Q: The target is a metallo-beta-lactamase domain-containing protein from Actinomycetota.

Target sequence: MTNDTQHQHPHTHDHGHQRPPKQEQEDASTDITEVAPGILRSQLPIAMPGLGHVNCYLMEDERGVAVVDPGLPGEDSWVHLVDRLKRADYEVADVHTIVVTHSHPDHYGGAMRLRYETNADIVTHETFRTIWDAAEMDDDEDSSNLEINSADDQAAALERYFSRPSPWGGKRAGPSPEFLERLRKAGESAGGSFSIPAPTVPLADGQTIKLARREWVAMHTPGHTYDHLCLFDPEHGVVLTGDHVLPSITPHISGLTPQSDPLAEFFASLVRMEDLGDVTVALPAHGHPFADLGGRARHIIDHHEERLDTIRNATHDLPNGTVSDFMRVLFRERSWGDMAESETYAHLEHLRELGELTRSESDGFASYATTE

Starting minibinder sequence: SINKLMQLMEELAIESGDPKIIELAFNVYLLVHENSPDDDDENYDDAVDMIAEIFGLTPEEVEERSS

Computed backbone of the complex, before any changes:
């Protein structure tokens, strides 16, 4: 029994699913918890498989409050954000800074409305890019002269993004044209729930920023996303880890990225967490604060190393396997699909970059053979 | 599979005609592609529960309609 026995429930829900959730899957609490002096954890609900909430940290100082990862876009999340600020004895007008750890909608989604209401700065790593930015790039350099300023422009960008073939072959399954048309109309009526945050304070790796009366060192931690940002307070040993290190689950590592070896970047970023030393508390974007950041980072590395060993062993039975062939070895049938292929592709490309596999084409699909 | 659940969610969102539900479904679609497949049984069960809650269905109805 991993939980205190005093808190056992006969059912987790009235519809019959009976197992306890992982930390990151728990429903959002309305409690405001001081997790370090002047840093409060609030939780915003998210409707997302595998995650129940996002932690929106409130960082208090003489100017009012900074928020970290202000939740999903849209009115429902906004109402919860306003409620959590009020429970912490703040109003929206007290928000002076918005920190976004990375370019996923459950982290950046409230940023543009907060900025519109307050003129607060939006702080990200300097590489911050959403799928909207990626959809405007045609595999060449980022074009800063491209603008998305209407729901029609956003819909066109999505259609271009989802029409791209997968890097490992085959067609990408994207949302239907009918769904994208309804999404475009929703954007017109809702006043832009697709508002894309425009960073005002892009941080370089190693740059400092003062929040919560502390000096934070920006750490670029690519892996889960290329643009991922952690903030480290070396004086007190506090780390805001976003989704880079989570207490009981591992983040997705996507092969749909311009980087040739995102898994290698993730490993290097995890080693940086392991090497920090005097960390007293890690503050994740999902789940509870935890103390052993280095040990958890090592555990995540070891998990991916086991997966790489599984691939190495499978090459004996798959002498020229496709990404789908290896995906079926790595993951259960329930998970099969674009996401699992994407993560499998990232692992195969990592082994190819190490020189352990060669890549070729087989009927329009990438296939892999051991060099040994 | 999770892909079939996402197809069902898309269909249900279209049927609802509610702009808030359309936008929610798209955010879920994007975030499914961000989740780790390592927790595949938990992710699948969570997706079933989420769709059931959003659309006022039972988990059994969701699983049946996505099979």
């Amino acid at each position: 029994m991993t939980n205190d026995t005093q808190h056992q429930h006969p059912h987790t829900h009235d519809h019959g699913h009976q197992r306890p959730p992982k930390q990151e899957q728990e429903d959002a609490s309305t409690d405001i918890t001081e997790v370090a002096p002047g840093i409060l954890r609030s939780q915003l609900p998210i409707a997302m498989p595998g995650l129940g909430h996002v932690n929106c940290y409130l960082m208090e100082d003489e100017r009012g409050v900074a928020v970290v990862d202000p939740g999903l876009p849209g009115e429902d999340s906004w109402v919860h954000l306003v409620d959590r600020l009020k429970r912490a004895d703040y109003e929206v007008a007290d928000v002076h800074t918005i920190v976004v750890t990375h370019s996923h909608p459950d982290h950046y989604g409230g940023a543009m409305r907060l900025r519109y209401e307050t003129n607060a700065d939006i702080v990200t790593h300097e590489t911050f890019r959403t799928i909207w930015d990626a959809a405007e790039m045609d595999d060449d350099e980022d074009s800063s002269n491209l603008e998305i300023n209407s729901a029609d422009d956003q819909a066109a960008a999505l259609e271009r993004y989802f029409s791209r073939p997968s890097p490992w072959g085959g067609k990408r399954a994207g949302p239907s044209p009918e769904f994208l048309e309804r999404l475009r109309k929703a954007g017109e009526s809702a006043g832009g729930s697709f508002s894309i945050p425009a960073p005002t304070v892009p941080l370089a790796d190693g740059q400092t920023i003062k929040l919560a009366r502390r000096e934070w060192v920006a750490m670029h931690t690519p892996g889960h996303t290329y643009d991922h940002l952690c903030l480290f307070d070396p004086e007190h040993g506090v780390v805001l880890t976003g989704d880079h290190v989570l207490p009981s689950i591992t983040p997705h590592i996507s092969g749909l990225t311009p980087q040739s070896d995102p898994l290698a970047e993730f490993f290097a970023s995890l080693v940086r967490m392991e090497d920090l030393g005097d960390v007293t508390v890690a503050l994740p974007a999902h789940g509870h604060p935890f103390a052993d950041l280095g040990g958890r980072a090592r555990h995540i590395i070891d998990h991916h190393e086991e997966r790489l060993d599984t691939i190495r062993n499978a090459t004996h039975d798959l002498p020229n396997g496709t990404v789908s062939d290896f995906m079926r070895v790595l993951f259960r049938e329930r998970s099969w699909g674009d996401m699992a292929e994407s993560e499998t592709y990232a692992h195969l490309e990592h082994l190819r970059e190490l020189g352990e596999l060669t890549r070729s084409e087989s009927d329009g699909f990438a296939s892999y053979a051991t060099t040994e | 599979s999770i892909n079939k659940l996402m197809q069902l969610m898309e269909e249900l969102a279209i049927e609802s005609g509610d702009p808030k539900i359309i936008e929610l479904a798209f955010n879920v679609y994007l975030l499914v592609h961000e989740n780790s497949p390592d927790d595949d049984d938990e992710n699948y069960d969570d997706a079933v529960d989420m769709i059931a809650e959003i659309f006022g269905l039972t988990p059994e109805e969701v699983e049946e309609r996505s099979s």

A: All structures and outcomes here are computed rather than measured, so each statement about binding is a prediction based on the score of a modeled interface.

Q: What does E10L, in the binder's first helix, do?

A: Predicted affinity increases. The binder's Glu10 hydrogen-bonds to the side chain and backbone of target Ser176 and rests against Phe179. Leu10 gives up those bonds, keeps Phe179 and adds Pro175. A nonpolar side chain probably suits these two rings better than a carboxylate, which is costly to pull out of water. This variant becomes the parent sequence.

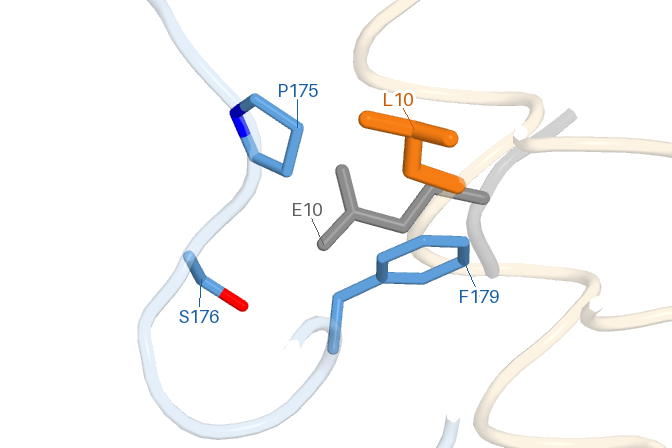
E10L is shown with target Pro175, Ser176 and Phe179, with the old side chain gray, the new one orange and the target's residues blue. The close-ups each come from a single predicted structure, whose polar contacts are dashed; the description keeps to bonds found in a majority of the models.

Q: How does N27L, in the second helix, compare?

A: It is superior by the score. The binder's Asn27 only grazes target Pro73, whereas Leu27 settles against Met48, Leu72, Pro73 and Pro105. Some contacts elsewhere come and go, but the likely gain is that leucine covers a hydrophobic patch the polar amide leaves mostly unused. N27L joins E10L in the parent sequence.

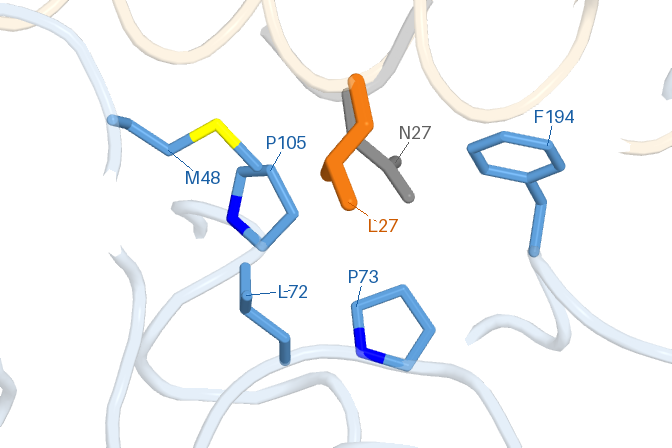
N27L is shown with target Met48, Leu72, Pro73 and Pro105.

Q: What about I22Y together with L27F, both in that helix?

A: Predicted affinity decreases sharply. The binder's Ile22 lies against target Phe179, Arg182 and Leu183; Tyr22 gains a hydrogen bond to Arg182 but loses Leu183. Binder Phe27 keeps target Pro73 and Pro105 and reaches Phe194, at the expense of Met48 and Leu72. Rigid rings may fit these sites less well than aliphatic side chains, though neither substitution can be blamed separately. The parent sequence stays.

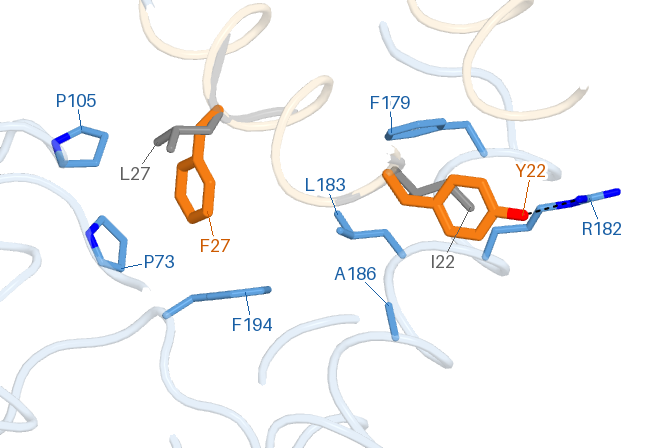
I22Y and L27F are shown with target Pro73, Pro105, Phe179, Arg182, Leu183 and Phe194.

Q: And L31F, a turn further along?

A: It is predicted to be strongly deleterious and is dropped. The binder's Leu31 sits among target Met48, Pro105 and Asp106. With phenylalanine there, the binder cannot be placed reliably, so there are no new contacts to interpret. The site may simply be too tight for the ring.

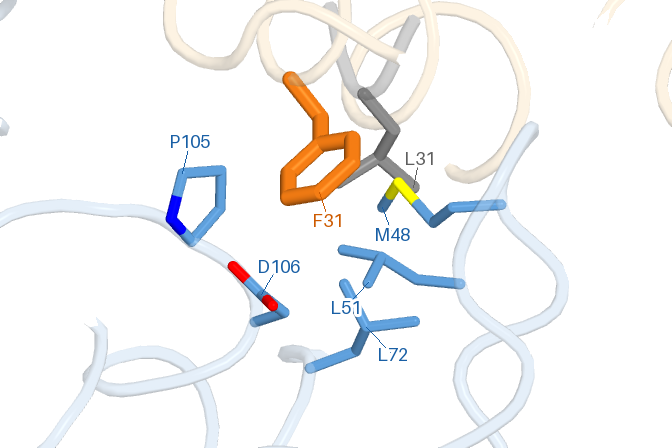
L31F is shown with target Met48, Pro105 and Asp106.

Q: What happens with I2V, at the start of the first helix?

A: Predicted affinity is essentially unchanged. Binder Val2 loses the contact Ile2 makes with target Ser335 but preserves the backbone-to-backbone hydrogen bond with Arg334. That bond needs no particular side chain, which may explain the tolerance. The parent sequence keeps Ile2.

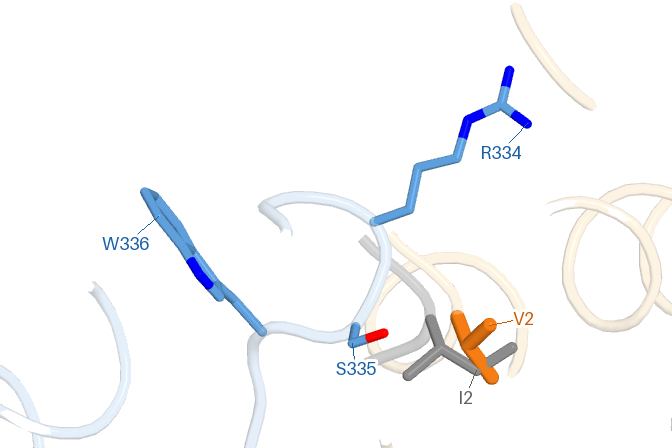
I2V is shown with target Arg334, Ser335 and Trp336.

Q: How does the variant with L30I in the second helix and D40N in the third fare?

A: The pair is predicted to be neutral and is not carried forward. Either isomer at binder position 30 touches target Pro105. The binder's Asp40 forms a salt bridge with target Arg332 and a hydrogen bond with Ser335, while uncharged Asn40 merely brushes Arg19 and Arg332. Those polar links may be worth little, or other changes may offset their loss, such as a new hydrogen bond from binder His33 to target Asp338.

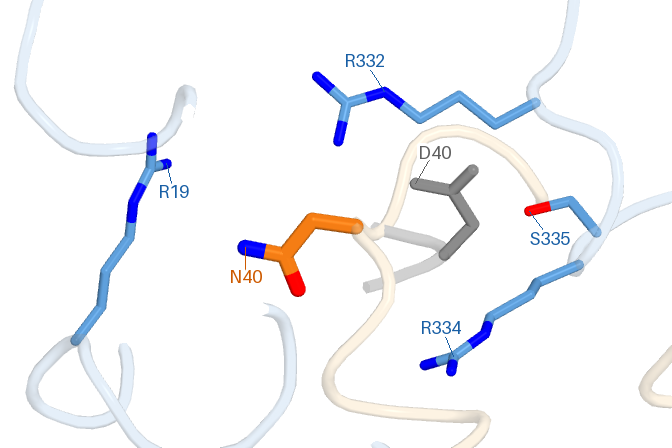
D40N is shown with target Arg19, Arg332 and Ser335.

Q: What comes of combining L10V and F26T, in the first and second helices?

A: This variant is far inferior by the score. The binder's Phe26 fills a hydrophobic pocket lined by target Trp132, Leu158, Phe162, Pro175, Phe179, Leu183 and Phe194. Small, polar Thr26 reaches only Phe179 and Phe194, and binder Val10 loses target Pro175. Emptying the pocket is plausibly the larger cost, but no variant isolates it. Both substitutions are discarded.

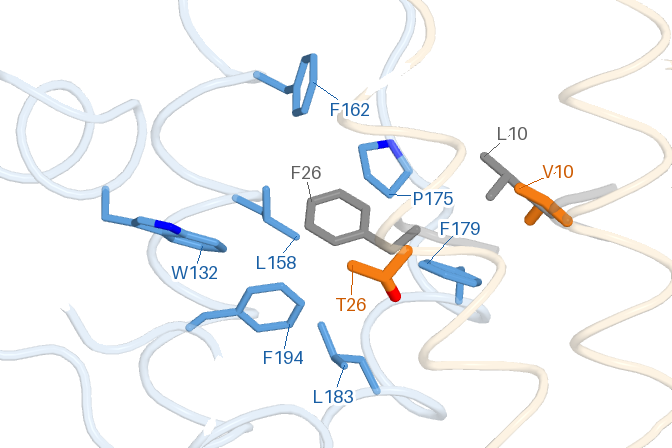
L10V and F26T are shown with target Trp132, Leu158, Phe162, Pro175, Phe179 and Phe194.

Q: What is the effect of D49Y, in the third helix?

A: By the score, it is about level with the parent sequence. The binder's Asp49 hydrogen-bonds to target His15, whereas Tyr49 only skims His11, His15 and Gln18. The bond appears dispensable, and the ring finds little to lie against. Asp49 stays in the binder.

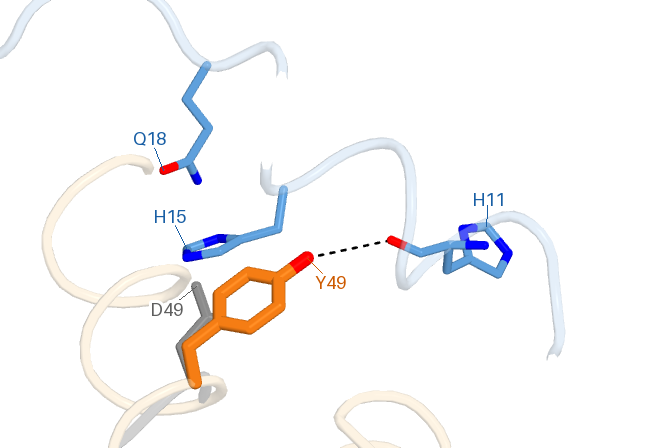
D49Y is shown with target His11, His15 and Gln18.

Q: And D40E on its own?

A: It is predicted to be neutral. Binder Glu40 retains the salt bridge with target Arg332 and the hydrogen bond with Ser335, and its extra length reaches Phe331 and the Arg332 backbone. Since neither this variant nor the one containing D40N shifts the outcome, the position seems to contribute little, perhaps because water competes for the same polar groups. The parent sequence keeps Asp40.

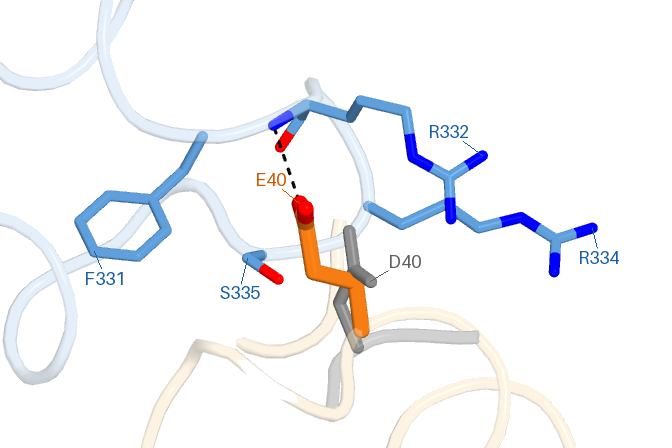
D40E is shown with target Phe331, Arg332 and Ser335.

Q: What does P37Y do, where the third helix begins?

A: Predicted affinity holds about steady. The binder's Pro37 nestles against target Phe331, Ala340 and Glu343, with a backbone hydrogen bond to Ser335. Tyr37 instead touches Met339, and its backbone bonds to Arg307. Nearby, binder Asp38 loses its salbridge partner, target Arg307, while binder Ser36 and Asp38 gain hydrogen bonds to the backbone of target Thr250. The trades may roughly cancel, and Pro37 is retained.

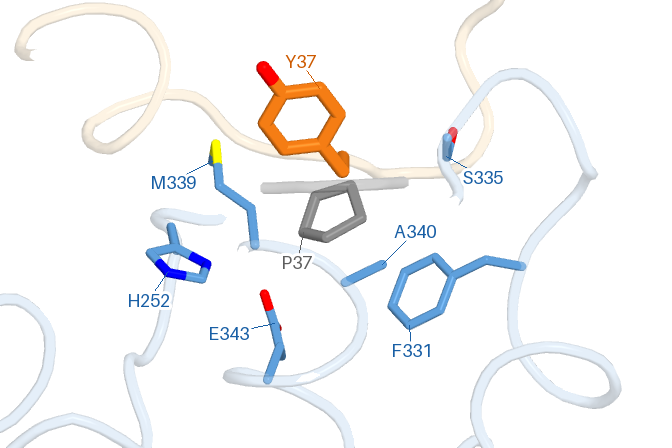
P37Y is shown with target Phe331, Ser335, Met339, Ala340 and Glu343.

Q: How about S36L, in the loop before that helix, with N43H within the helix?

A: Together they are predicted to be strongly deleterious. Binder Ser36 hydrogen-bonds to target Thr250; Leu36 has no hydroxyl and leans on Met339 instead. Binder His43 contacts target Gly50, which Asn43 scarcely reaches. The whole binder also shifts, and its Phe26 loses target Trp132 and Pro175. Added bulk may push the binder out of its seat, though which substitution is responsible is unclear. Neither is kept.

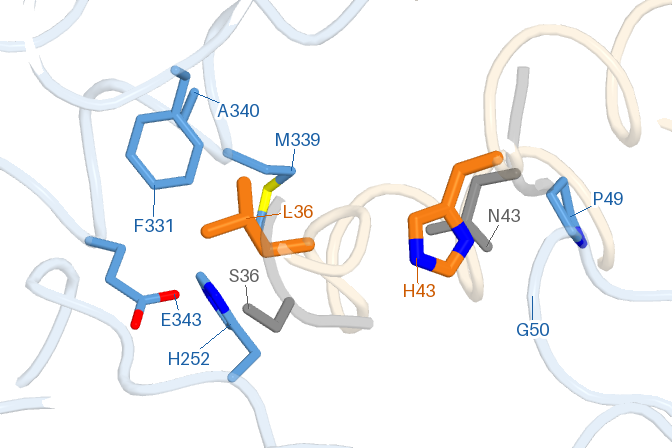
S36L and N43H are shown with target Pro49, Gly50 and Met339.

Q: Back in the first helix, what does L10F give?

A: It is neither superior nor inferior by the score. Binder Phe10 covers target Pro175 and Phe179, just as Leu10 does. This suggests that the site favors a hydrophobic side chain long enough to reach both, with no reward for further size. Leu10 remains in the parent sequence.

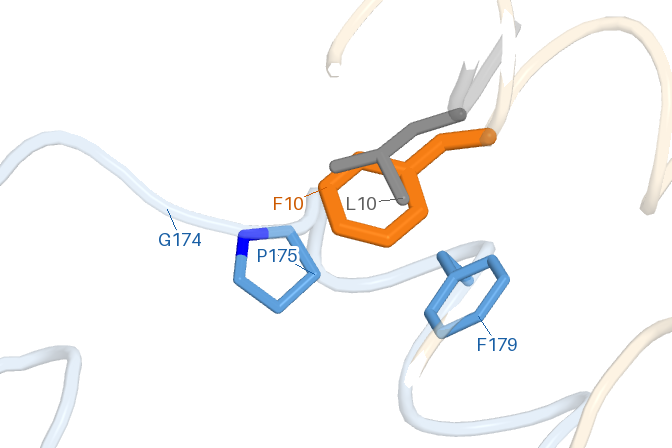
L10F is shown with target Gly174, Pro175 and Phe179.

Q: And H33V, near the end of the second helix?

A: Predicted affinity decreases greatly, so His33 stays. In the parent sequence this histidine rests on target Met339, while the valine variant yields no trustworthy bound arrangement. That contact alone hardly explains so large an effect. Valine's branched shape, weak helix preference or lack of side-chain hydrogen bonding might contribute.

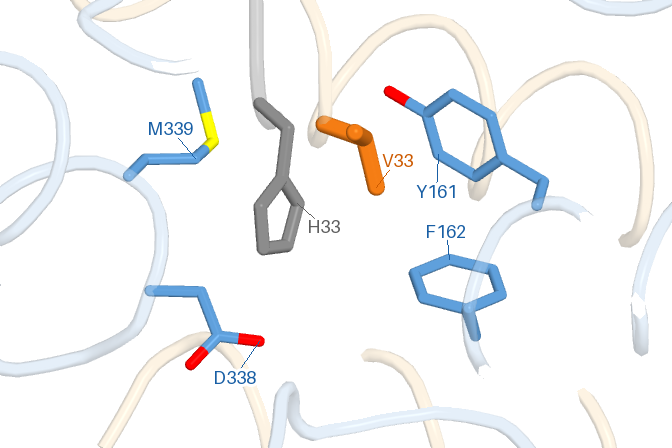
H33V is shown with target Tyr161, Phe162, Asp338 and Met339.

Q: What about N35L, in the loop after the second helix, with A47F in the third?

A: The combination is predicted to be beneficial. Binder Asn35 hydrogen-bonds to the backbone of target Pro49, and Leu35 exchanges that bond for packing against Met48, Gly50 and Leu51. Binder Phe47 lies on target Pro49, as Ala47 does. Neighbors adjust too: binder Val32 moves from target Pro49 to Met339, and binder His33 bonds to target Asp338. Better nonpolar coverage of this target loop is a reasonable explanation, but the credit belongs to the pair. Both enter the parent sequence.

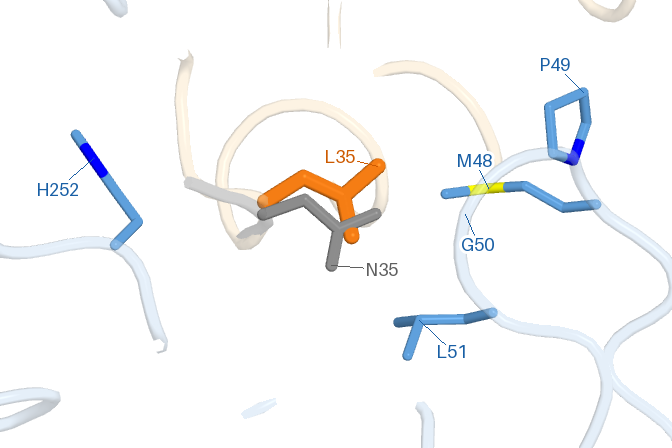
N35L is shown with target Met48, Pro49, Gly50 and Leu51.

Q: How does E60Q, in the fourth helix, fare?

A: There is no appreciable change in predicted affinity. Neither Glu60 nor Gln60 of the binder makes lasting contact with the target, so removing the charge presumably leaves the interface alone. The substitution is not adopted.

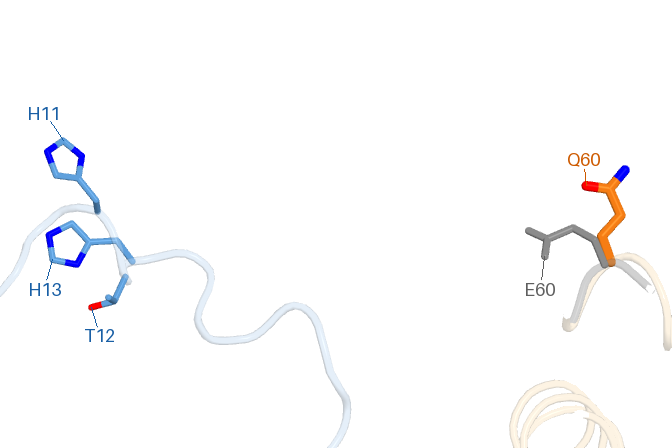
E60Q is shown with target His11, Thr12 and His13.

Q: And A52Q in the third helix, with L57D in the following loop?

A: That variant is far inferior by the score and is set aside. Neither binder position has a stable target contact before or after, so direct contacts do not explain it. Elsewhere, binder His33 loses its bond to target Asp338 and binder Leu35 loses target Met48, although other contacts appear. A charge replacing leucine, or a larger residue replacing alanine, might disturb the binder's own fold.

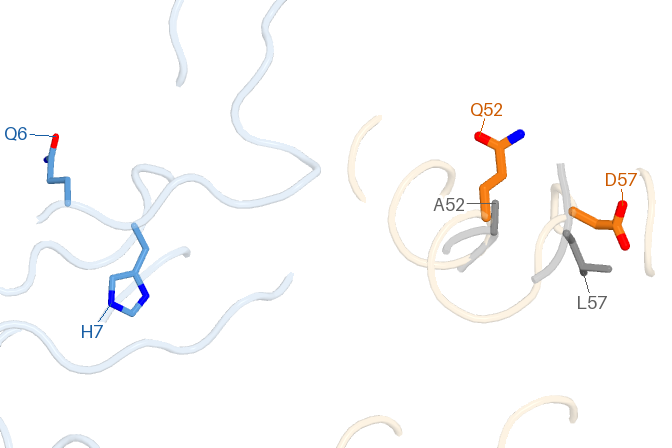
A52Q and L57D are shown with target Gln6 and His7.

Q: Which variant ranks highest overall?

A: The one carrying E10L, N27L, N35L and A47F. It is far superior to the starting sequence by the score, and its interface is predicted with confidence.

Its sequence is: SINKLMQLMLELAIESGDPKIIELAFLVYLLVHELSPDDDDENYDDFVDMIAEIFGLTPEEVEERSS

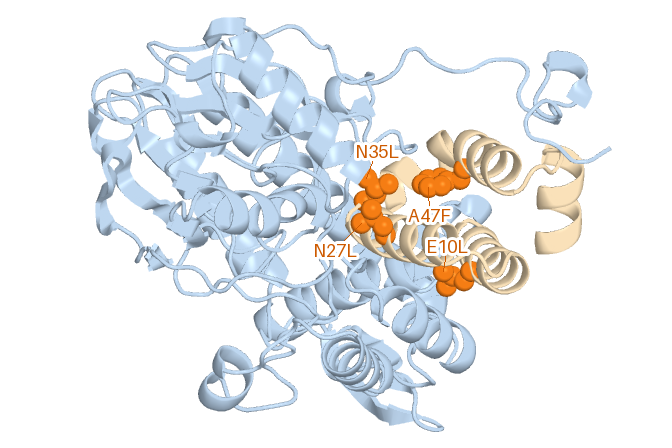
The whole complex is shown with the target pale blue, the binder pale orange and the side chains from E10L, N27L, N35L and A47F as orange spheres.

Q: What does this target want from a binder?

A: The predictions favor well-fitted hydrophobic side chains on its nonpolar patches. Around target Pro175 and Phe179, that means leucine or phenylalanine at binder position 10, alongside the binder's Ile22 and pocket-filling Phe26. Around target Met48, Leu72 and Pro105, it means leucines at binder positions 27 and 31. On the target loop from Met48 to Leu51, binder Leu35 and Phe47 are favored as a pair. Binder His33 is best retained, while positions 2, 30, 37, 40, 49 and 60 tolerate the substitutions described without predicted gain.

The predictions disfavor L31F and H33V individually, and the pairs I22Y with L27F, L10V with F26T, S36L with N43H, and A52Q with L57D. By inference, a binder should avoid crowding snug sites, shrinking its hydrophobic anchors or unsettling its own fold. In these models, matching nonpolar shape tends to count for more than adding hydrogen bonds.